A glutamate on a strand, followed by a cysteine and an isoleucine and flanked by helices, marks this site on glutaredoxin-1 from Neocopepoda. The binder is a nanobody, and both chains are numbered sequentially. Every structure and binding effect described here is computed rather than measured.

Target: MTNKDKSYVEGQIKSKKVFVISKTYCPFATKAKDVLKKYDISPENIEILEIDGSEFCEEIQDYMKSLTGARTVPRVFIGGECIGGGSETESLHKSKKLEPMLKNVGAI

Starting nanobody: EVQLVESGGGLVQTGDSLRLSCAASGSSISSYAMAWFRQAPGKQRELVARVNTYGITNYADFAKVRFTISRDTAKQTVYLQMSSLRPEDTAVYYCAVLRKVDVYWGQGTQVTVSS

At the outset, the nanobody's CDR2 lies by the target's E81–I83 strand and reaches L92 and M101. CDR3 meets the helix carrying target E10, I13 and K14, while framework L47 rests on target T68 and G69.

## Round 1

The N52L variant is predicted to bind the target better and becomes the current lead. In CDR2, asparagine's hydrogen bond to the backbone of target C82 gives way to leucine packing against E81 and I83. Covering nonpolar surface here seems worth more than that bond.

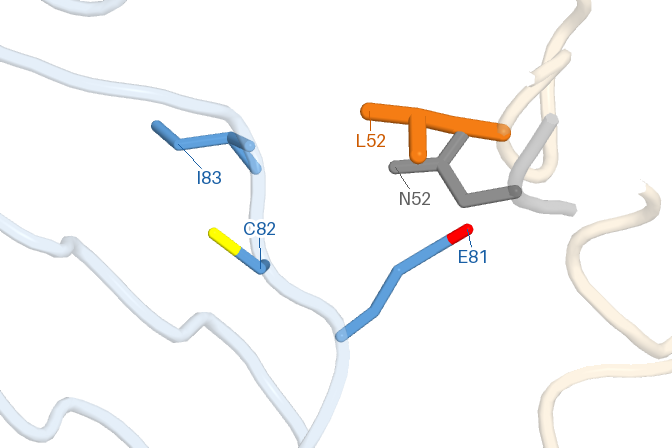
N52L near target E81, C82 and I83, with the old side chain gray, the new one orange and target residues blue. In every panel, a dashed line is a polar contact in that particular model; some don't hold up in repeat predictions, and the text doesn't count them.

## Round 2

Predicted affinity following R50K/T53I/Y54F/N58D turns out far lower, so the lead stays. No reliable pose emerges. In the lead's CDR2, R50 hydrogen-bonds to the target's T68 backbone, T53 to E81 and Y54 to N104, while N58 only grazes the target. Losing two hydroxyls and adding an acid near target E88 could both hurt, but the replacements cannot be separated.

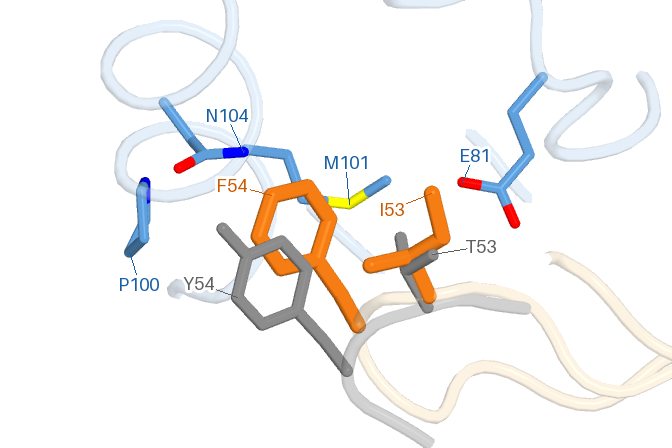
Y54F and T53I, laid onto the earlier pose, with target E81, P100, M101 and N104.

## Round 3

Our model estimates that Y54R diminishes binding, and it is dropped. Tyrosine lies against target M101 and hydrogen-bonds to N104; with arginine, the pose is uncertain. A long, charged side chain may sit poorly beside the methionine.

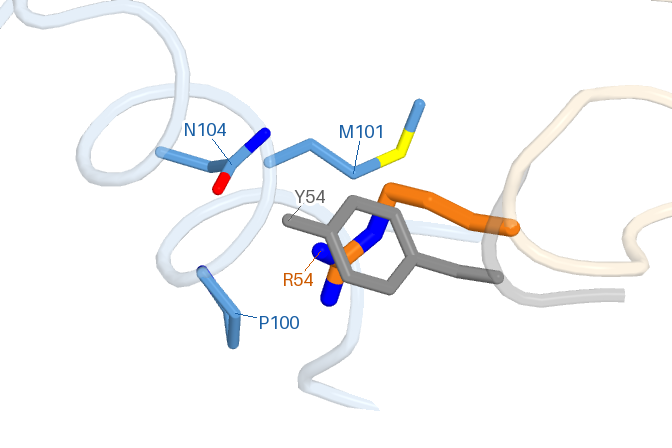
Y54R with target P100, M101 and N104.

## Round 4

With V103H, the nanobody is predicted to bind about the same, and the lead is unchanged. This CDR3 valine only brushes target L67, whereas histidine packs against it and hydrogen-bonds to its backbone. The added contacts bring no clear gain.

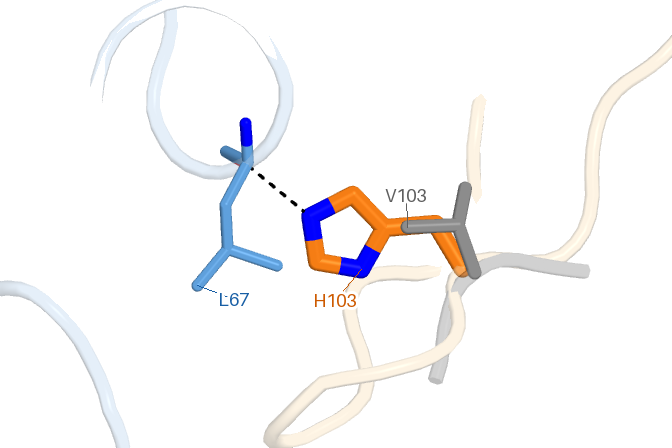
V103H beside target L67.

## Round 5

Computed affinity after V101W is far lower, and valine stays. It fits against target E10, I13 and K14, whereas tryptophan yields no convincing pose. The indole is probably too large for that spot on the helix.

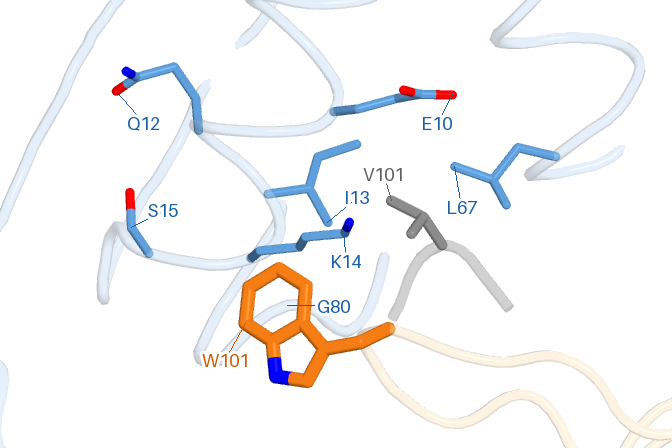
V101W, laid onto the earlier pose, among target E10, Q12, I13, K14, S15, L67 and G80.

## Round 6

The model estimates that T53S/Y54S boosts binding, making this the current lead. S53 keeps both backbone and side-chain hydrogen bonds to target E81, giving up threonine's packing. S54 loses the bond to N104 and only skims E81 and M101. Fewer contacts do not explain a gain, though smaller side chains might let CDR2 settle more comfortably.

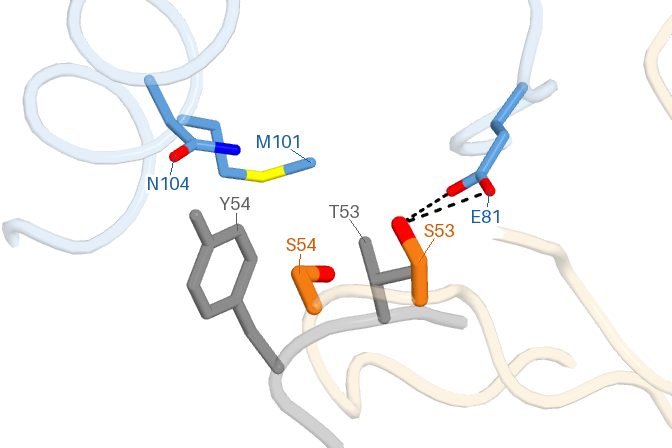
T53S and Y54S with target E81, M101 and N104.

## Round 7

The Y32Q/N58Q/R99K/V103H variant is expected to bind better, and all four replacements carry forward. Q58 preserves the hydrogen bond that N58 now makes to the target's I83 backbone, and H103 again engages L67. Position 32 in CDR1 loses a glancing contact with E81, and position 99 in CDR3 has no steady partner either way.

Elsewhere, binder I56 gains packing on target K97, while A33 loses its hold on E81 and R50 its bond to C82. V103H alone was neutral on an earlier lead, and no single replacement can take the credit.

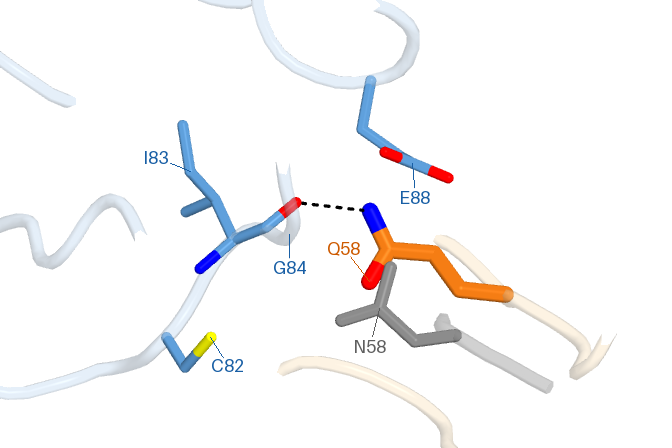
N58Q with target C82, I83, G84 and E88.

## Round 8

Predicted affinity following L52G falls sharply, and leucine stays. Glycine removes the side chain that rests on target E81, and no dependable pose remains. It may both leave a gap and loosen CDR2.

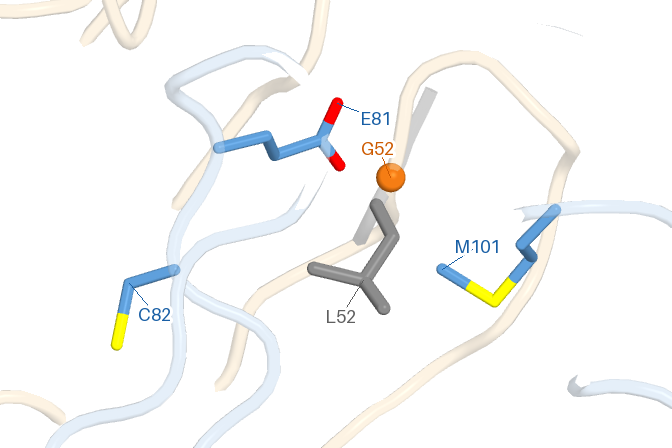
L52G with target E81, C82 and M101.

## Round 9

By the model's estimate, K100R leaves binding about the same, so the lead keeps lysine. That CDR3 lysine hydrogen-bonds to the target's K14 backbone and packs on K14 and G80. Arginine retains these contacts and adds packing and backbone bonds at I13 and G79. Either long, basic side chain appears able to reach the carbonyls here.

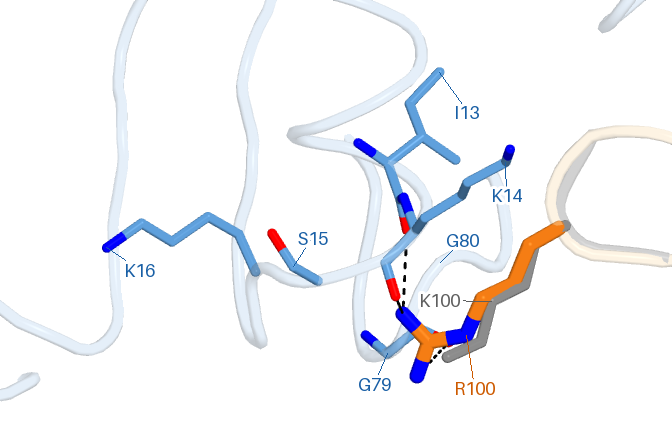
K100R with target I13, K14, S15, K16, G79 and G80.

## Round 10

The L52E variant is predicted to bind far worse and is set aside. Its pose is unresolved, but it would put a carboxylate where leucine lies against target E81, so charge repulsion is a likely cause.

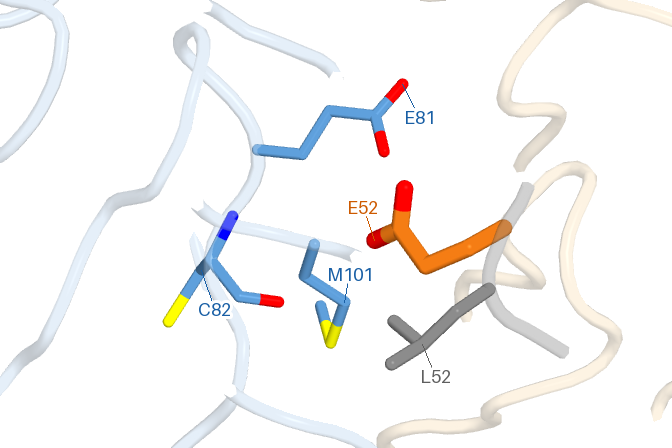
L52E with target E81, C82 and M101.

## Round 11

Modelled affinity after L52Y/I56P/Q58S/V101I turns out far lower, leaving the lead in place. No credible pose is found. The replacements disturb four contacts together: L52 with target E81, I56 with K97, Q58 with the I83 backbone and V101 with the E10–K14 helix. Any of them could be responsible.

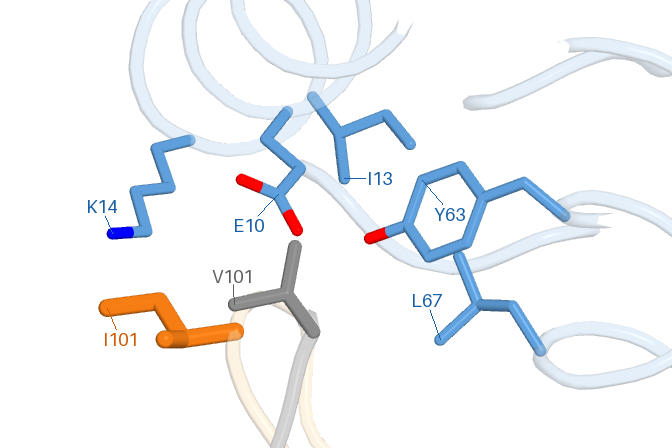
V101I, laid onto the earlier pose, with target E10, I13, K14, Y63 and L67.

## Round 12

The model estimates that K100L greatly diminishes binding, and it is discarded. Leucine cannot donate lysine's hydrogen bond to the target's K14 backbone, and the pose becomes uncertain. Nonpolar bulk seems a poor substitute for a charged tip.

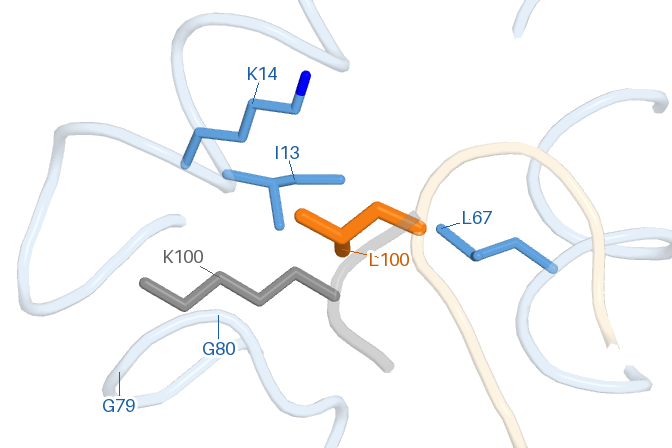
K100L with target I13, K14, L67, G79 and G80.

## Round 13

With Q58S/K100R, the nanobody is expected to bind far worse, so the lead holds. There is no reliable pose to inspect. Since K100R alone was tolerated, suspicion falls on Q58S or the pairing; serine may be too short to reach the target's I83 backbone.

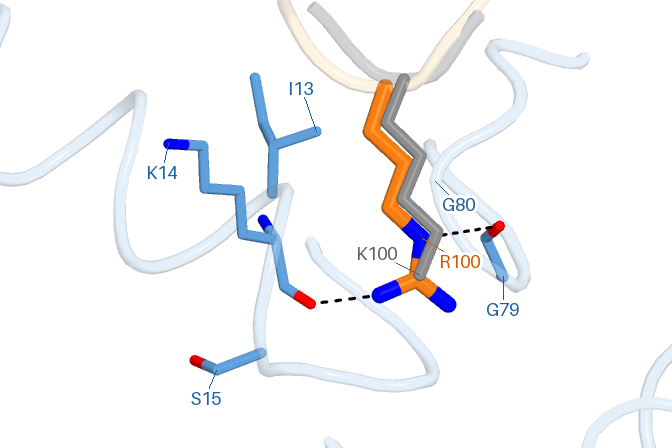
K100R with target I13, K14, S15, G79 and G80.

## Round 14

Predicted affinity following S54T/K100V is lower, and neither is kept. T54 packs on target M101, which serine only grazes. V100 packs on I13, K14 and G80 but lacks the backbone hydrogen bond, and binder V101 and H103 lose packing on I13 and L67, respectively. A loosened CDR3 is plausible, though T54 may contribute.

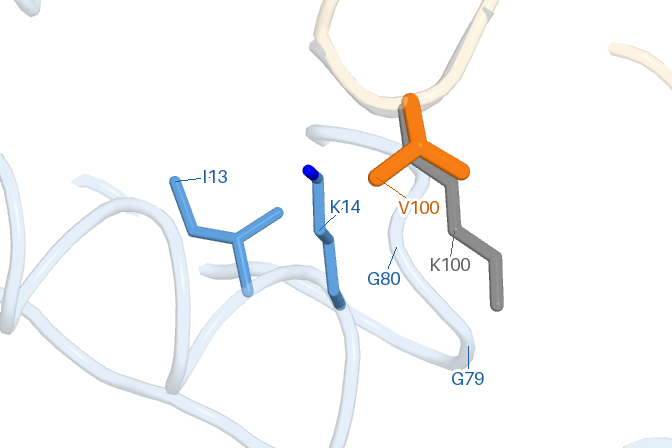
K100V with target I13, K14, G79 and G80.

## Round 15

Our model estimates that T57P improves binding, and it becomes the current lead. Neither residue makes steady contact with the target, so contacts offer no explanation. Proline may stiffen CDR2 between I56 and Q58, which both touch the target.

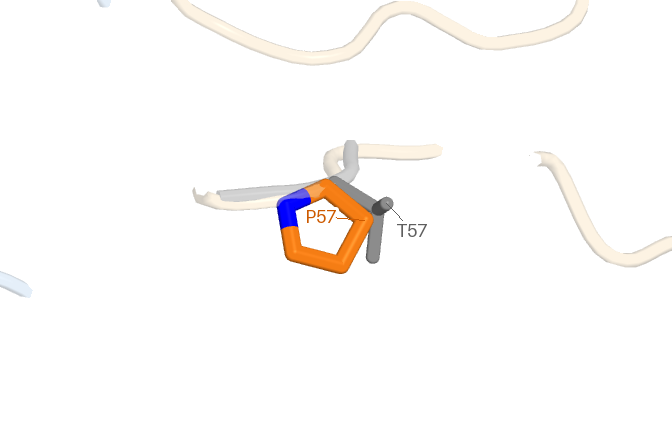
T57P, with no target residue close enough to be drawn.

## Round 16

The L52F/K100R variant is predicted to bind far worse and is not adopted. F52 extends leucine's packing from target E81 to I83 and M101, and R100 again adds backbone bonds. Binder R50 gains a bond to the C82 backbone and no longer sits close to the like-charged R75. These apparently helpful contacts do not explain the loss. Arginine was neutral earlier, so strain from the larger ring is one possibility.

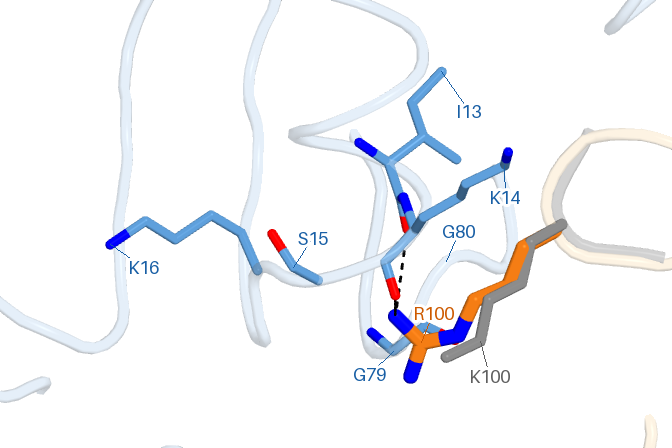
K100R with target I13, K14, S15, K16, G79 and G80.

## Round 17

Computed affinity after S31D/S53T/S54Y/Q58N turns out far lower, and the lead stands. T53 and Y54 recover their earlier contacts with target E81, M101 and N104, and L52 adds packing on I83. However, N58 lacks glutamine's bond to the I83 backbone, and position 31 in CDR1 still has no steady partner. The result fits a preference for the serines and glutamine without isolating any of them.

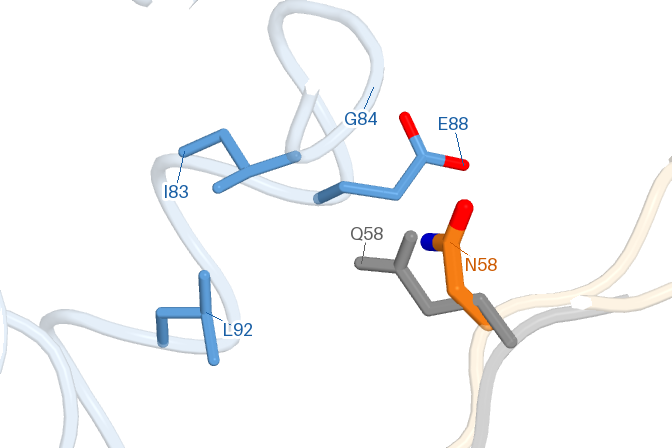
Q58N with target I83, G84, E88 and L92.

## Round 18

The model estimates that R50G/L52Q/S54A/I56F sharply reduces binding, and it is dropped. No trustworthy pose emerges. The replacements remove R50's bond to the target's T68 backbone, put a polar group against E81, trim a marginal contact with M101 and enlarge the side chain facing L92 and K97. Their shares of the loss are unknown.

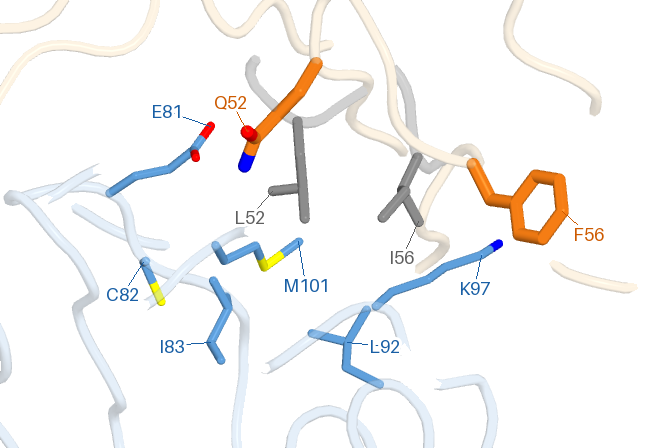
L52Q and I56F, laid onto the earlier pose, with target E81, C82, I83, L92, K97 and M101.

## What this target wants

The best design is the round 15 lead, carrying Y32Q/N52L/T53S/Y54S/T57P/N58Q/R99K/V103H. It is predicted to bind far better than the start, with a confidently modelled interface.

Final nanobody: EVQLVESGGGLVQTGDSLRLSCAASGSSISSQAMAWFRQAPGKQRELVARVLSSGIPQYADFAKVRFTISRDTAKQTVYLQMSSLRPEDTAVYYCAVLKKVDHYWGQGTQVTVSS

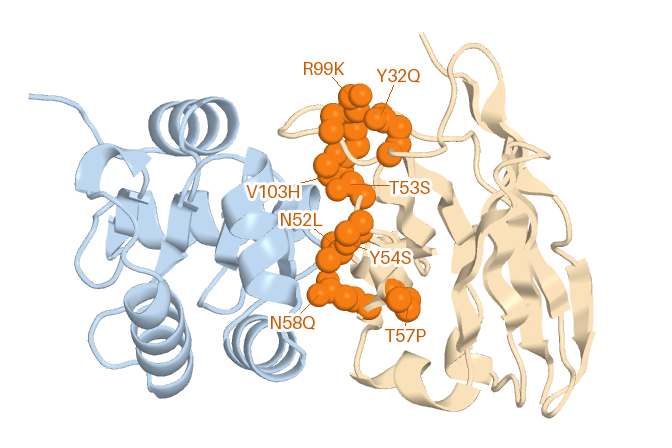
The final complex, with the target pale blue, the binder pale orange and side chains that differ from the start as orange spheres.

Along the target's E81–I83 strand, the predictions favor a medium-sized aliphatic residue at binder position 52, a small hydroxyl at 53 to bond with E81, and glutamine at 58 to reach the I83 backbone. They also favor serine at 54 and proline at 57, although the preferences at 53, 54 and 58 rest largely on combined replacements.

In CDR3, they favor a long, basic donor at 100 for the target's K14 backbone and a compact valine at 101 against the helix. Binder R50, I56 and H103 complete the interface at target T68, L92/K97 and L67, respectively, with framework F37, Q44 and L47 resting on T68, K65 and G69.

The predictions argue against glycine, an acid and probably aromatic rings at 52, arginine at 54, nonpolar residues at 100 and tryptophan at 101. Extra contacts alone are no guarantee of better predicted binding.